A minibinder against a Magnetobacterium MORN repeat protein

The starting design is a helical minibinder of 83 residues that lays its first two helices across the strands of its target, a MORN repeat protein from Magnetobacterium. All structures and changes in binding here are predictions, not measurements.

Target: MLSSAAVFGQCIEGDCVNGQGTAVFDNGDRYTGQWKGGKRDGQGTYELRNGDKFVGGFRDDKASGPGTLTREDGAVITGVWKDGSIAGDATMLKISGKVKRLRGKKDNSNDKK

Starting design: MKEKLEEFLQELQQEYAKLEEEKKDDKEAVISIQLLIQIAILMMDGKLGKAEKVMNTPQFKEAEKYHPEAVKKVKELFKEASQ

In silico complex, binder last:
């Protein structure tokens, strides 16, 4: 899951309980996608306030399965997520074509503490 | 159009996961899938100019070697989005 603690959301479109819906959260993030039992579950797009976004699978409010994190500048990190984190090694592909290898221990995560 | 791009992006992400599960050391095949994912996202965001620039790179031409059907589909979707 790509959200901080104490984040509350408001459903602004669709069905944010069991269906397709959009919610805007107190921290400025936004989720558009599938919901099950009031939790993000299925395919969706999570837009972070800083301009980054995640497109991929969710389970129980956390990024899960195949997905892609995109920086505002167009760089992409594609991977398989588990419980909100990339499982294993990943590669960042910049819009320039440059490739940067990301090992399993990240020190530049976009998560907030 | 957005629905077609979303479906294609899901297919590419699943192919990426398949390559990871097989634990192949074929880095070029993996990077080529990421390139196609990048193009799909640029198109979904309405950034067709940037998508076209990526499609005109040697890296995109190399991707045809590894993922010929996916490259064909990217070209078709780009053509549709440009009309």
């Amino acid at each position: 899951m790509l959200s901080s603690a104490a984040v509350f959301g408001q459903c602004i479109e669709g069905d944010c309980v069991n269906g397709q819906g959009t919610a805007v959260f107190d921290n400025g993030d936004r989720y558009t996608g599938q919901w099950k039992g009031g939790k993000r579950d299925g395919q969706g797009t999570y837009e972070l306030r800083n301009g980054d976004k995640f497109v991929g699978g969710f389970r129980d409010d956390k990024a899960s399965g195949p997905g892609t994190l995109t920086r505002e500048d167009g760089a992409v990190i594609t991977g398989v997520w588990k419980d909100g984190s990339i499982a294993g090694d990943a590669t960042m592909l910049k819009i320039s074509g440059k490739v940067k290898r990301l090992r399993g221990k990240k020190d530049n995560s976009n998560d907030k503490k | 159009m957005k629905e077609k791009l979303e479906e294609f992006l899901q297919e590419l992400q699943q192919e990426y996961a398949k390559l990871e599960e097989e634990k192949k050391d074929d880095k070029e095949a993996v990077i080529s899938i990421q390139l196609l994912i990048q193009i799909a996202i640029l198109m979904m965001d309405g950034k067709l100019g940037k998508a076209e620039k990526v499609m005109n790179t040697p890296q995109f031409k190399e991707a045809e070697k590894y993922h010929p059907e996916a490259v064909k589909k990217v070209k078709e979707l780009f053509k549709e989005a440009s009309q």

On binder helix 1, Gln13 hydrogen-bonds to target Thr68 and the Val55 backbone, while Tyr16 lies over target Thr78 and Gly79. On helix 2, Ile37 and Ile41 meet target threonines, Gln38 bonds to the target backbone, and Asp45 forms a salt bridge with target Lys53. Each trial mutates the incumbent, the best binder design so far.

Trial 1. With p.Gln10Ala and p.Gln38Leu, computed binding goes down. Ala10 loses the contact with target Gln43. Leu38 still rests against target Val76 and Leu93, but has no amide to bond to the Gly74 and Leu93 backbone. Those bonds are a plausible cost, though either mutation may contribute. The starting design stays.

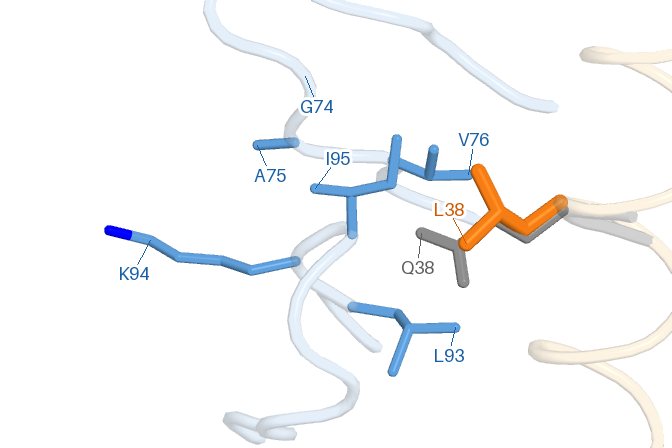
Binder p.Gln38Leu, with the old side chain gray, the new one orange, and target residues including Gly74, Val76 and Leu93 blue. Only one of the repeated predictions is pictured each time, with dashes for its possible hydrogen bonds; a bond that most other predictions lack is treated as absent in the text.

Trial 2. The pair p.Gln13Val and p.Gln34Glu is computed to be strongly unfavorable and is dropped. In the incumbent, Gln13 bonds to target Val55 and Thr68, and Gln34 on helix 2 to the target Thr91 backbone. The variant cannot be placed reliably, so its contacts are unknown, but valine could not supply Gln13's side-chain hydrogen bonds.

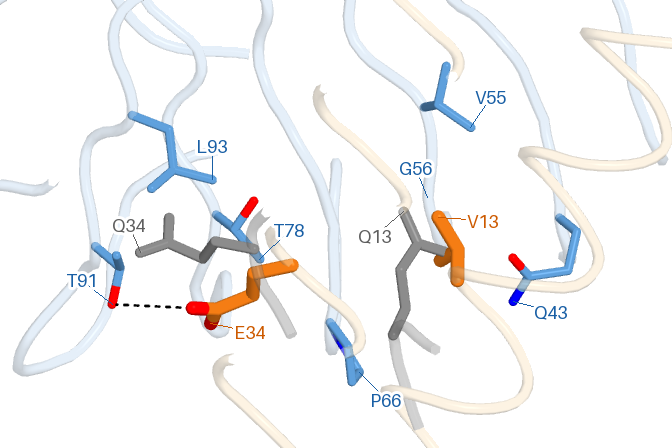
Mutations p.Gln34Glu and p.Gln13Val with target Val55, Pro66, Thr78 and Thr91.

Trial 3. Combining p.Lys27Glu and p.Gln34Glu makes computed binding go up, and both enter the incumbent. Lys27 on helix 2 sits near target Arg101, so glutamate may relieve a repulsion, although it hardly reaches the arginine. Glu34 gives up the backbone bond to target Thr91 and lies against Thr78, Thr91 and Leu93. Neither mutation can be credited alone.

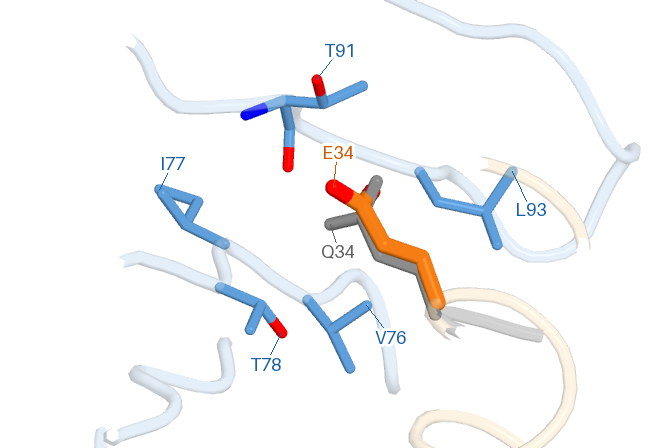
Mutation p.Gln34Glu beside target Thr78, Thr91 and Leu93.

Trial 4. For p.Gln13Met and p.Ile37Tyr, computed binding goes down sharply, and the incumbent stands. No dependable bound arrangement emerges. Methionine lacks the amide that bonds to target Val55 and Thr68, and tyrosine may be too bulky for Ile37's place against target Thr68 and Thr78.

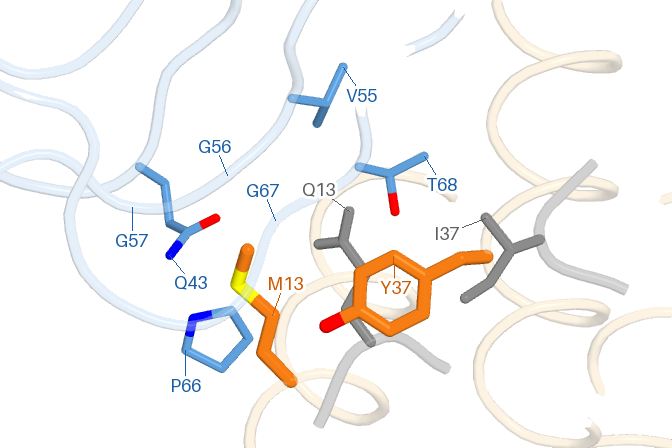
Mutations p.Gln13Met and p.Ile37Tyr near target Val55, Gly67 and Thr68.

Trial 5. Introducing p.Glu27Lys and p.Lys47Arg leaves computed binding about the same, and neither is kept. Arg47, in a binder loop, turns a faint contact with target Glu72 into a backbone hydrogen bond. The restored Lys27 has no lasting partner. The effects may cancel, or the charge at position 27 may matter little.

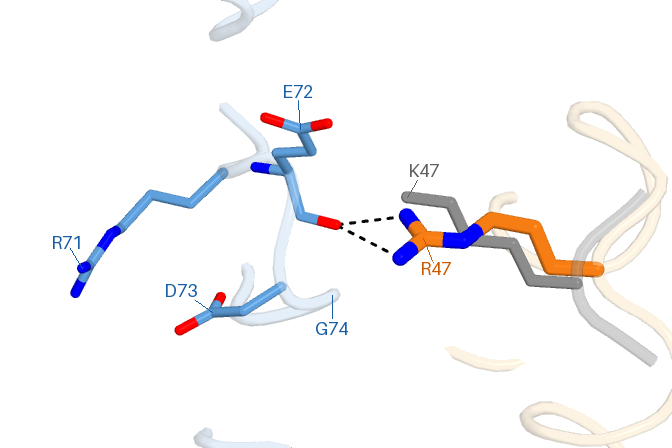
Mutation p.Lys47Arg alongside target Arg71, Glu72 and Asp73.

Trial 6. With p.Gln10Asn and p.Gln14Val on helix 1, computed binding is essentially unchanged, so the incumbent remains. The shorter Asn10 loosens the contact with target Gln43, and position 14 only grazes target Pro66 with either side chain. Both sites seem peripheral.

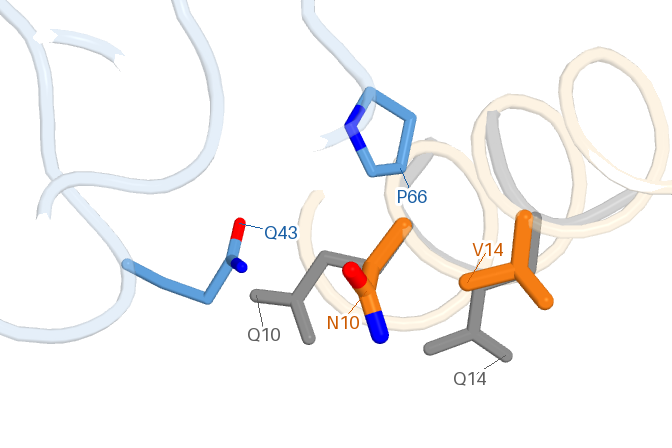
Mutations p.Gln10Asn and p.Gln14Val with target Gln43 and Pro66.

Trial 7. Together, p.Gln13Leu, p.Glu27Asp and p.Lys53Asp are computed to be unfavorable and are discarded. Leu13 loses the hydrogen bonds to target Val55 and Thr68. Asp27 pairs with target Arg103 but approaches the like-charged Asp89, while binder Asp53 on helix 3 loses a light touch on target Ile95. The binder shifts, taking Tyr16 off target Thr78, perhaps because Gln13 no longer holds helix 1 in register.

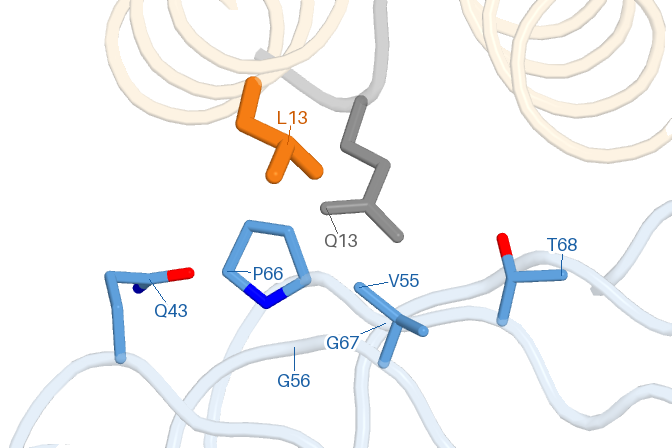
Mutation p.Gln13Leu among target Gln43, Val55, Pro66 and Thr68.

Trial 8. After p.Ile37Val and p.Ile41Glu, computed binding goes down steeply, and neither is retained. The isoleucines cover target Thr68, Thr70 and Thr78, whereas the variant has no trustworthy placement. Threonine methyl groups suit nonpolar neighbors, so trimming one side chain and charging the other probably spoils the fit.

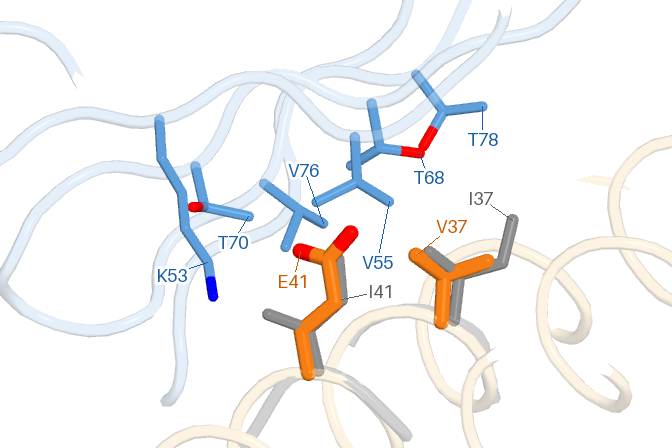
Mutations p.Ile41Glu and p.Ile37Val, laid onto the earlier design's pose, with target Lys53, Thr68, Thr70 and Thr78.

Trial 9. The mutations p.Glu6Leu and p.Ile31Gln are computed to be favorable and are carried forward. Leu6 on helix 1 brushes target Val55, where glutamate has no stable contact, and Gln31 on helix 2 gives up isoleucine's packing against target Val99. Elsewhere, binder Leu42 settles against target Ile95 and Glu34 eases off target Thr78. These changes do not clearly explain the gain.

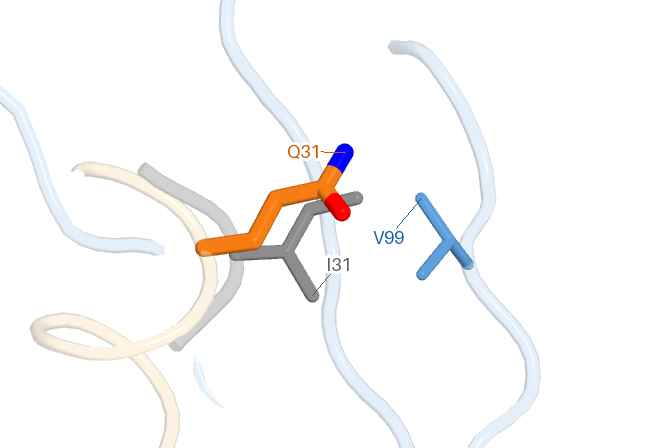
Mutation p.Ile31Gln with target Val99.

Trial 10. With p.Leu9Val, p.Glu34Gln and p.Leu42Asp, computed binding goes down, and the incumbent holds. Val9 on helix 1 scarcely reaches target Val55, and Asp42 on helix 2 loses leucine's nonpolar contact with target Ile95. Gln34 gains hydrogen bonds to target Val76, Thr78 and Thr91, but the binder moves and Gln38 loses its backbone bonds. The new bonds apparently do not repay the losses.

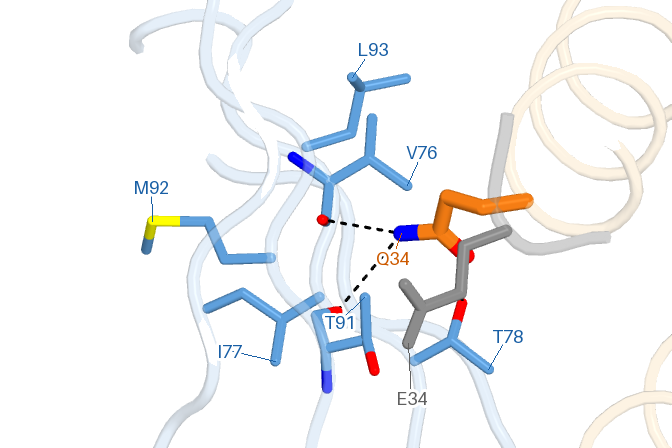
Mutation p.Glu34Gln facing target Val76, Thr78, Thr91 and Leu93.

Trial 11. On adding p.Leu9Ile, p.Thr57Asn and p.Gln59Asn, computed binding goes up, giving a new incumbent. Asn57, in a binder loop, bonds to the backbone of target Ser96, where threonine has no steady partner. Ile9 touches target Val55 more lightly than leucine, and position 59 on helix 4 still skims target Gly97. Binder Gln13 also gains packing against target Pro66. The loop bond is a plausible contributor, but is not tested alone.

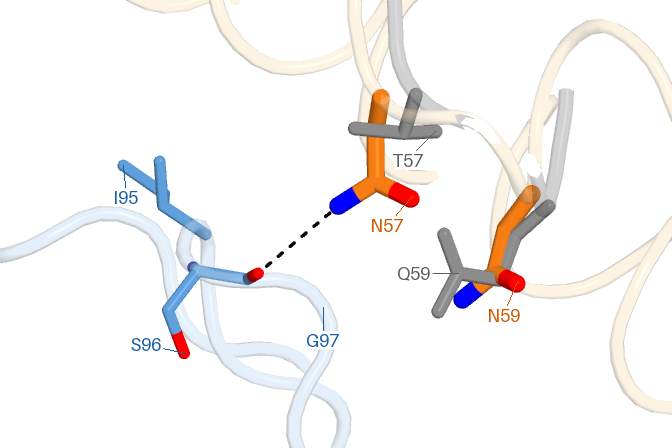
Mutations p.Thr57Asn and p.Gln59Asn by target Ile95, Ser96 and Gly97.

Trial 12. The set p.Asp25Lys, p.Val30Ile and p.Ile41Leu is computed to be highly unfavorable and is set aside. Its placement is uncertain. In the incumbent, loop residue Asp25 and helix 2 residue Val30 make no lasting target contact, so suspicion falls on Ile41, whose branching may fit target Thr68 and Thr70 better than leucine's.

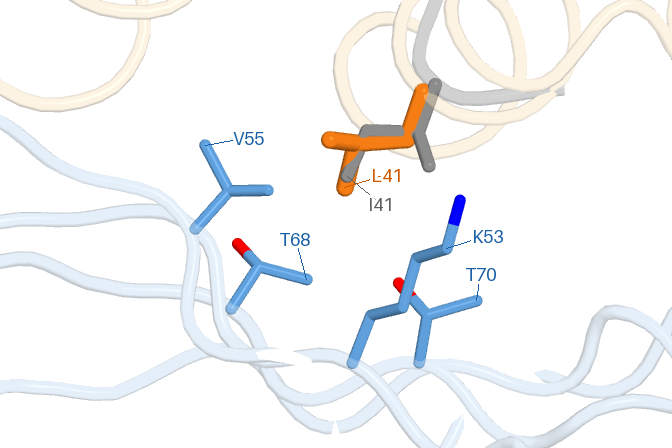
Mutation p.Ile41Leu with target Lys53, Val55, Thr68 and Thr70.

Trial 13. Under p.Gln13Leu and p.Lys47Ala, computed binding goes down markedly, and both are dropped. Leu13 keeps the packing against target Pro66 and Gly67 but loses the hydrogen bonds, and Ala47 loses lysine's bond to the target Glu72 backbone. Binder Gln38 also lets go of the target backbone. Packing alone appears unable to replace these polar links.

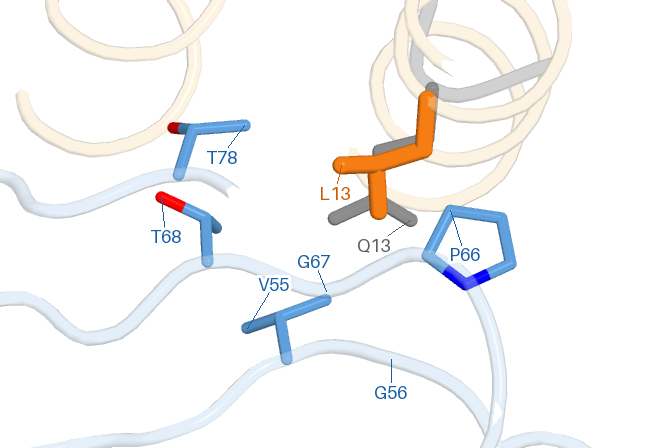
Mutation p.Gln13Leu next to target Val55, Pro66, Gly67 and Thr68.

Trial 14. Pairing p.Glu34Trp with p.Ile37Asn is computed to be very unfavorable, leaving the incumbent in place. No convincing complex is predicted. Tryptophan may crowd the strands around target Thr78 and Thr91, which Glu34 only brushes, while asparagine removes Ile37's nonpolar surface from target Thr68.

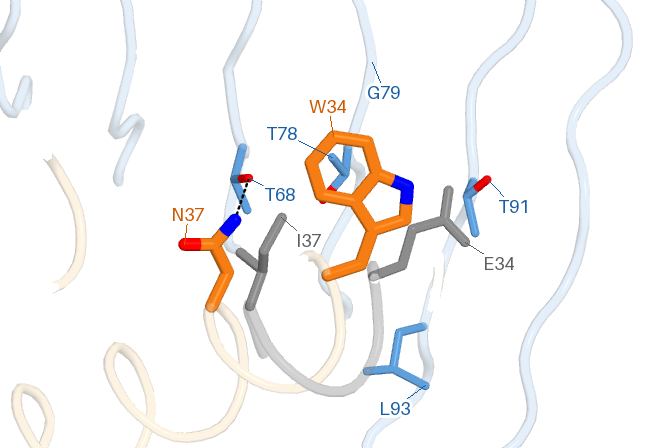
Mutations p.Glu34Trp and p.Ile37Asn with target Thr68, Thr78, Thr91 and Leu93.

Trial 15. With p.Lys23Pro, p.Leu35Val and p.Ile37Asn, computed binding goes down a long way, and none is kept. Val35 on helix 2 preserves the contact with target Leu93. Loop position 23 stays off the target, though proline could strain the binder. Asn37 trades packing against target Thr68 for a hydrogen bond to it, seemingly a poor exchange.

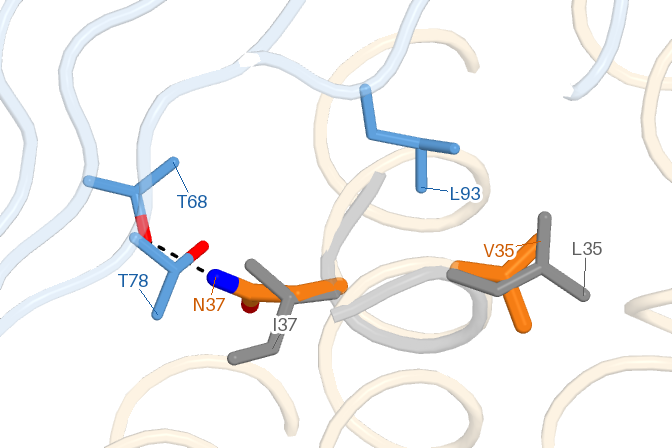
Mutations p.Ile37Asn and p.Leu35Val near target Thr68, Thr78 and Leu93.

Trial 16. The combination of p.Gln14Glu, p.Glu34Gln and p.Ile37Ala is computed to be strongly unfavorable and is not adopted. Gln34 gains hydrogen bonds to target Thr78 and Thr91, but Ala37 no longer reaches target Thr68 and Glu14 loses a marginal contact with target Pro66. Binder Gln38 also parts from target Leu93. A gap left at position 37 is a likely contributor.

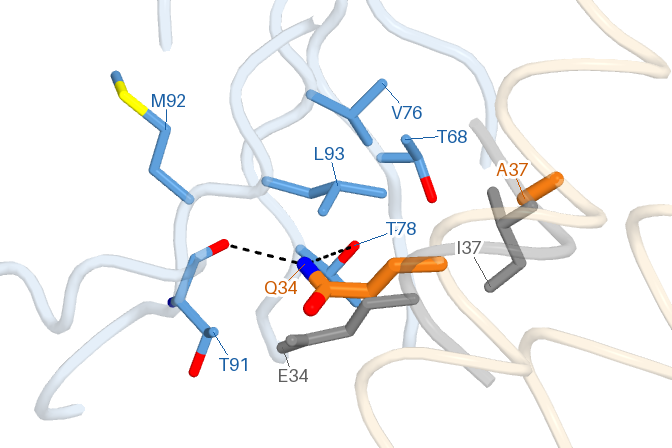
Mutations p.Glu34Gln and p.Ile37Ala beside target Thr68, Thr78, Thr91 and Leu93.

Trial 17. For p.Gln10Val, p.Tyr16His and p.Lys50Glu, computed binding goes down heavily, and the incumbent stays. Val10 still meets target Gln43. His16 bonds to target Thr91 in place of tyrosine's bond to the Thr78 backbone, and Glu50 on helix 3 loses lysine's packing against target Ile95. The binder shifts, breaking Gln38's backbone bonds and Ile41's contact with target Thr70. The shorter ring may contribute, but its effect is not isolated.

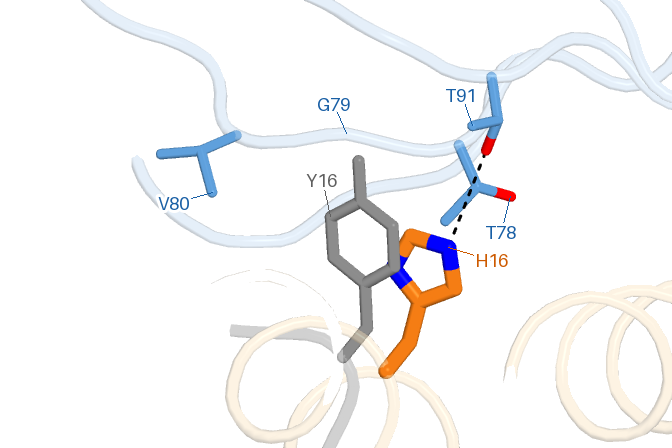
Mutation p.Tyr16His with target Thr78, Gly79, Val80 and Thr91.

The best design is the incumbent from trial 11, carrying p.Glu6Leu, p.Leu9Ile, p.Lys27Glu, p.Ile31Gln, p.Gln34Glu, p.Thr57Asn and p.Gln59Asn. Its computed binding is far better than the starting design's, and its interface is predicted with confidence.

Final design: MKEKLLEFIQELQQEYAKLEEEKKDDEEAVQSIELLIQIAILMMDGKLGKAEKVMNNPNFKEAEKYHPEAVKKVKELFKEASQ

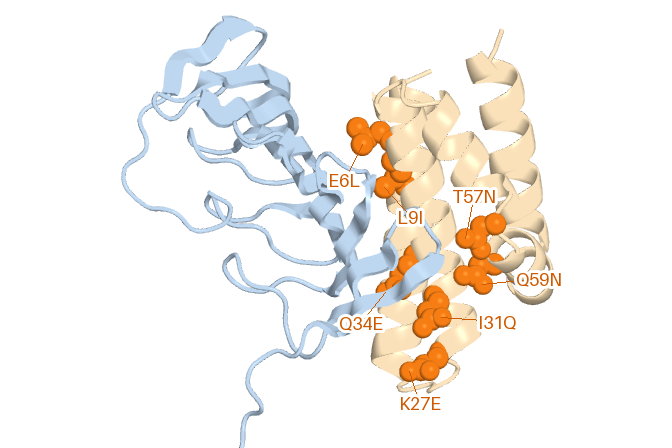
The whole final complex, with the target pale blue, the binder pale orange and side chains that differ from the start as orange spheres.

Against this target, the predictions favor a binder that hydrogen-bonds to exposed backbone and covers the strand threonines with closely fitting nonpolar side chains. They favor glutamine at binder position 13 for target Val55 and Thr68, glutamine at 38 for target Gly74 and Leu93, tyrosine at 16 for target Thr78, and isoleucines at 37 and 41 over target Thr68 and Thr70. Around that center, the best model has Leu35 against target Leu93, Asp45 paired with target Lys53, helix 3 against target Ile95, and loop residues Lys47 and Asn57 bonded to the backbone of target Glu72 and Ser96.

The computed gains come from changing the rim while keeping the center. The predictions disfavor nonpolar replacements for Gln13 or Gln38, smaller, bulkier or polar residues at 37, glutamate or even leucine at 41, and new hydrogen bonds gained at the expense of central contacts. Because every trial combines mutations, each preference for a single position remains an inference.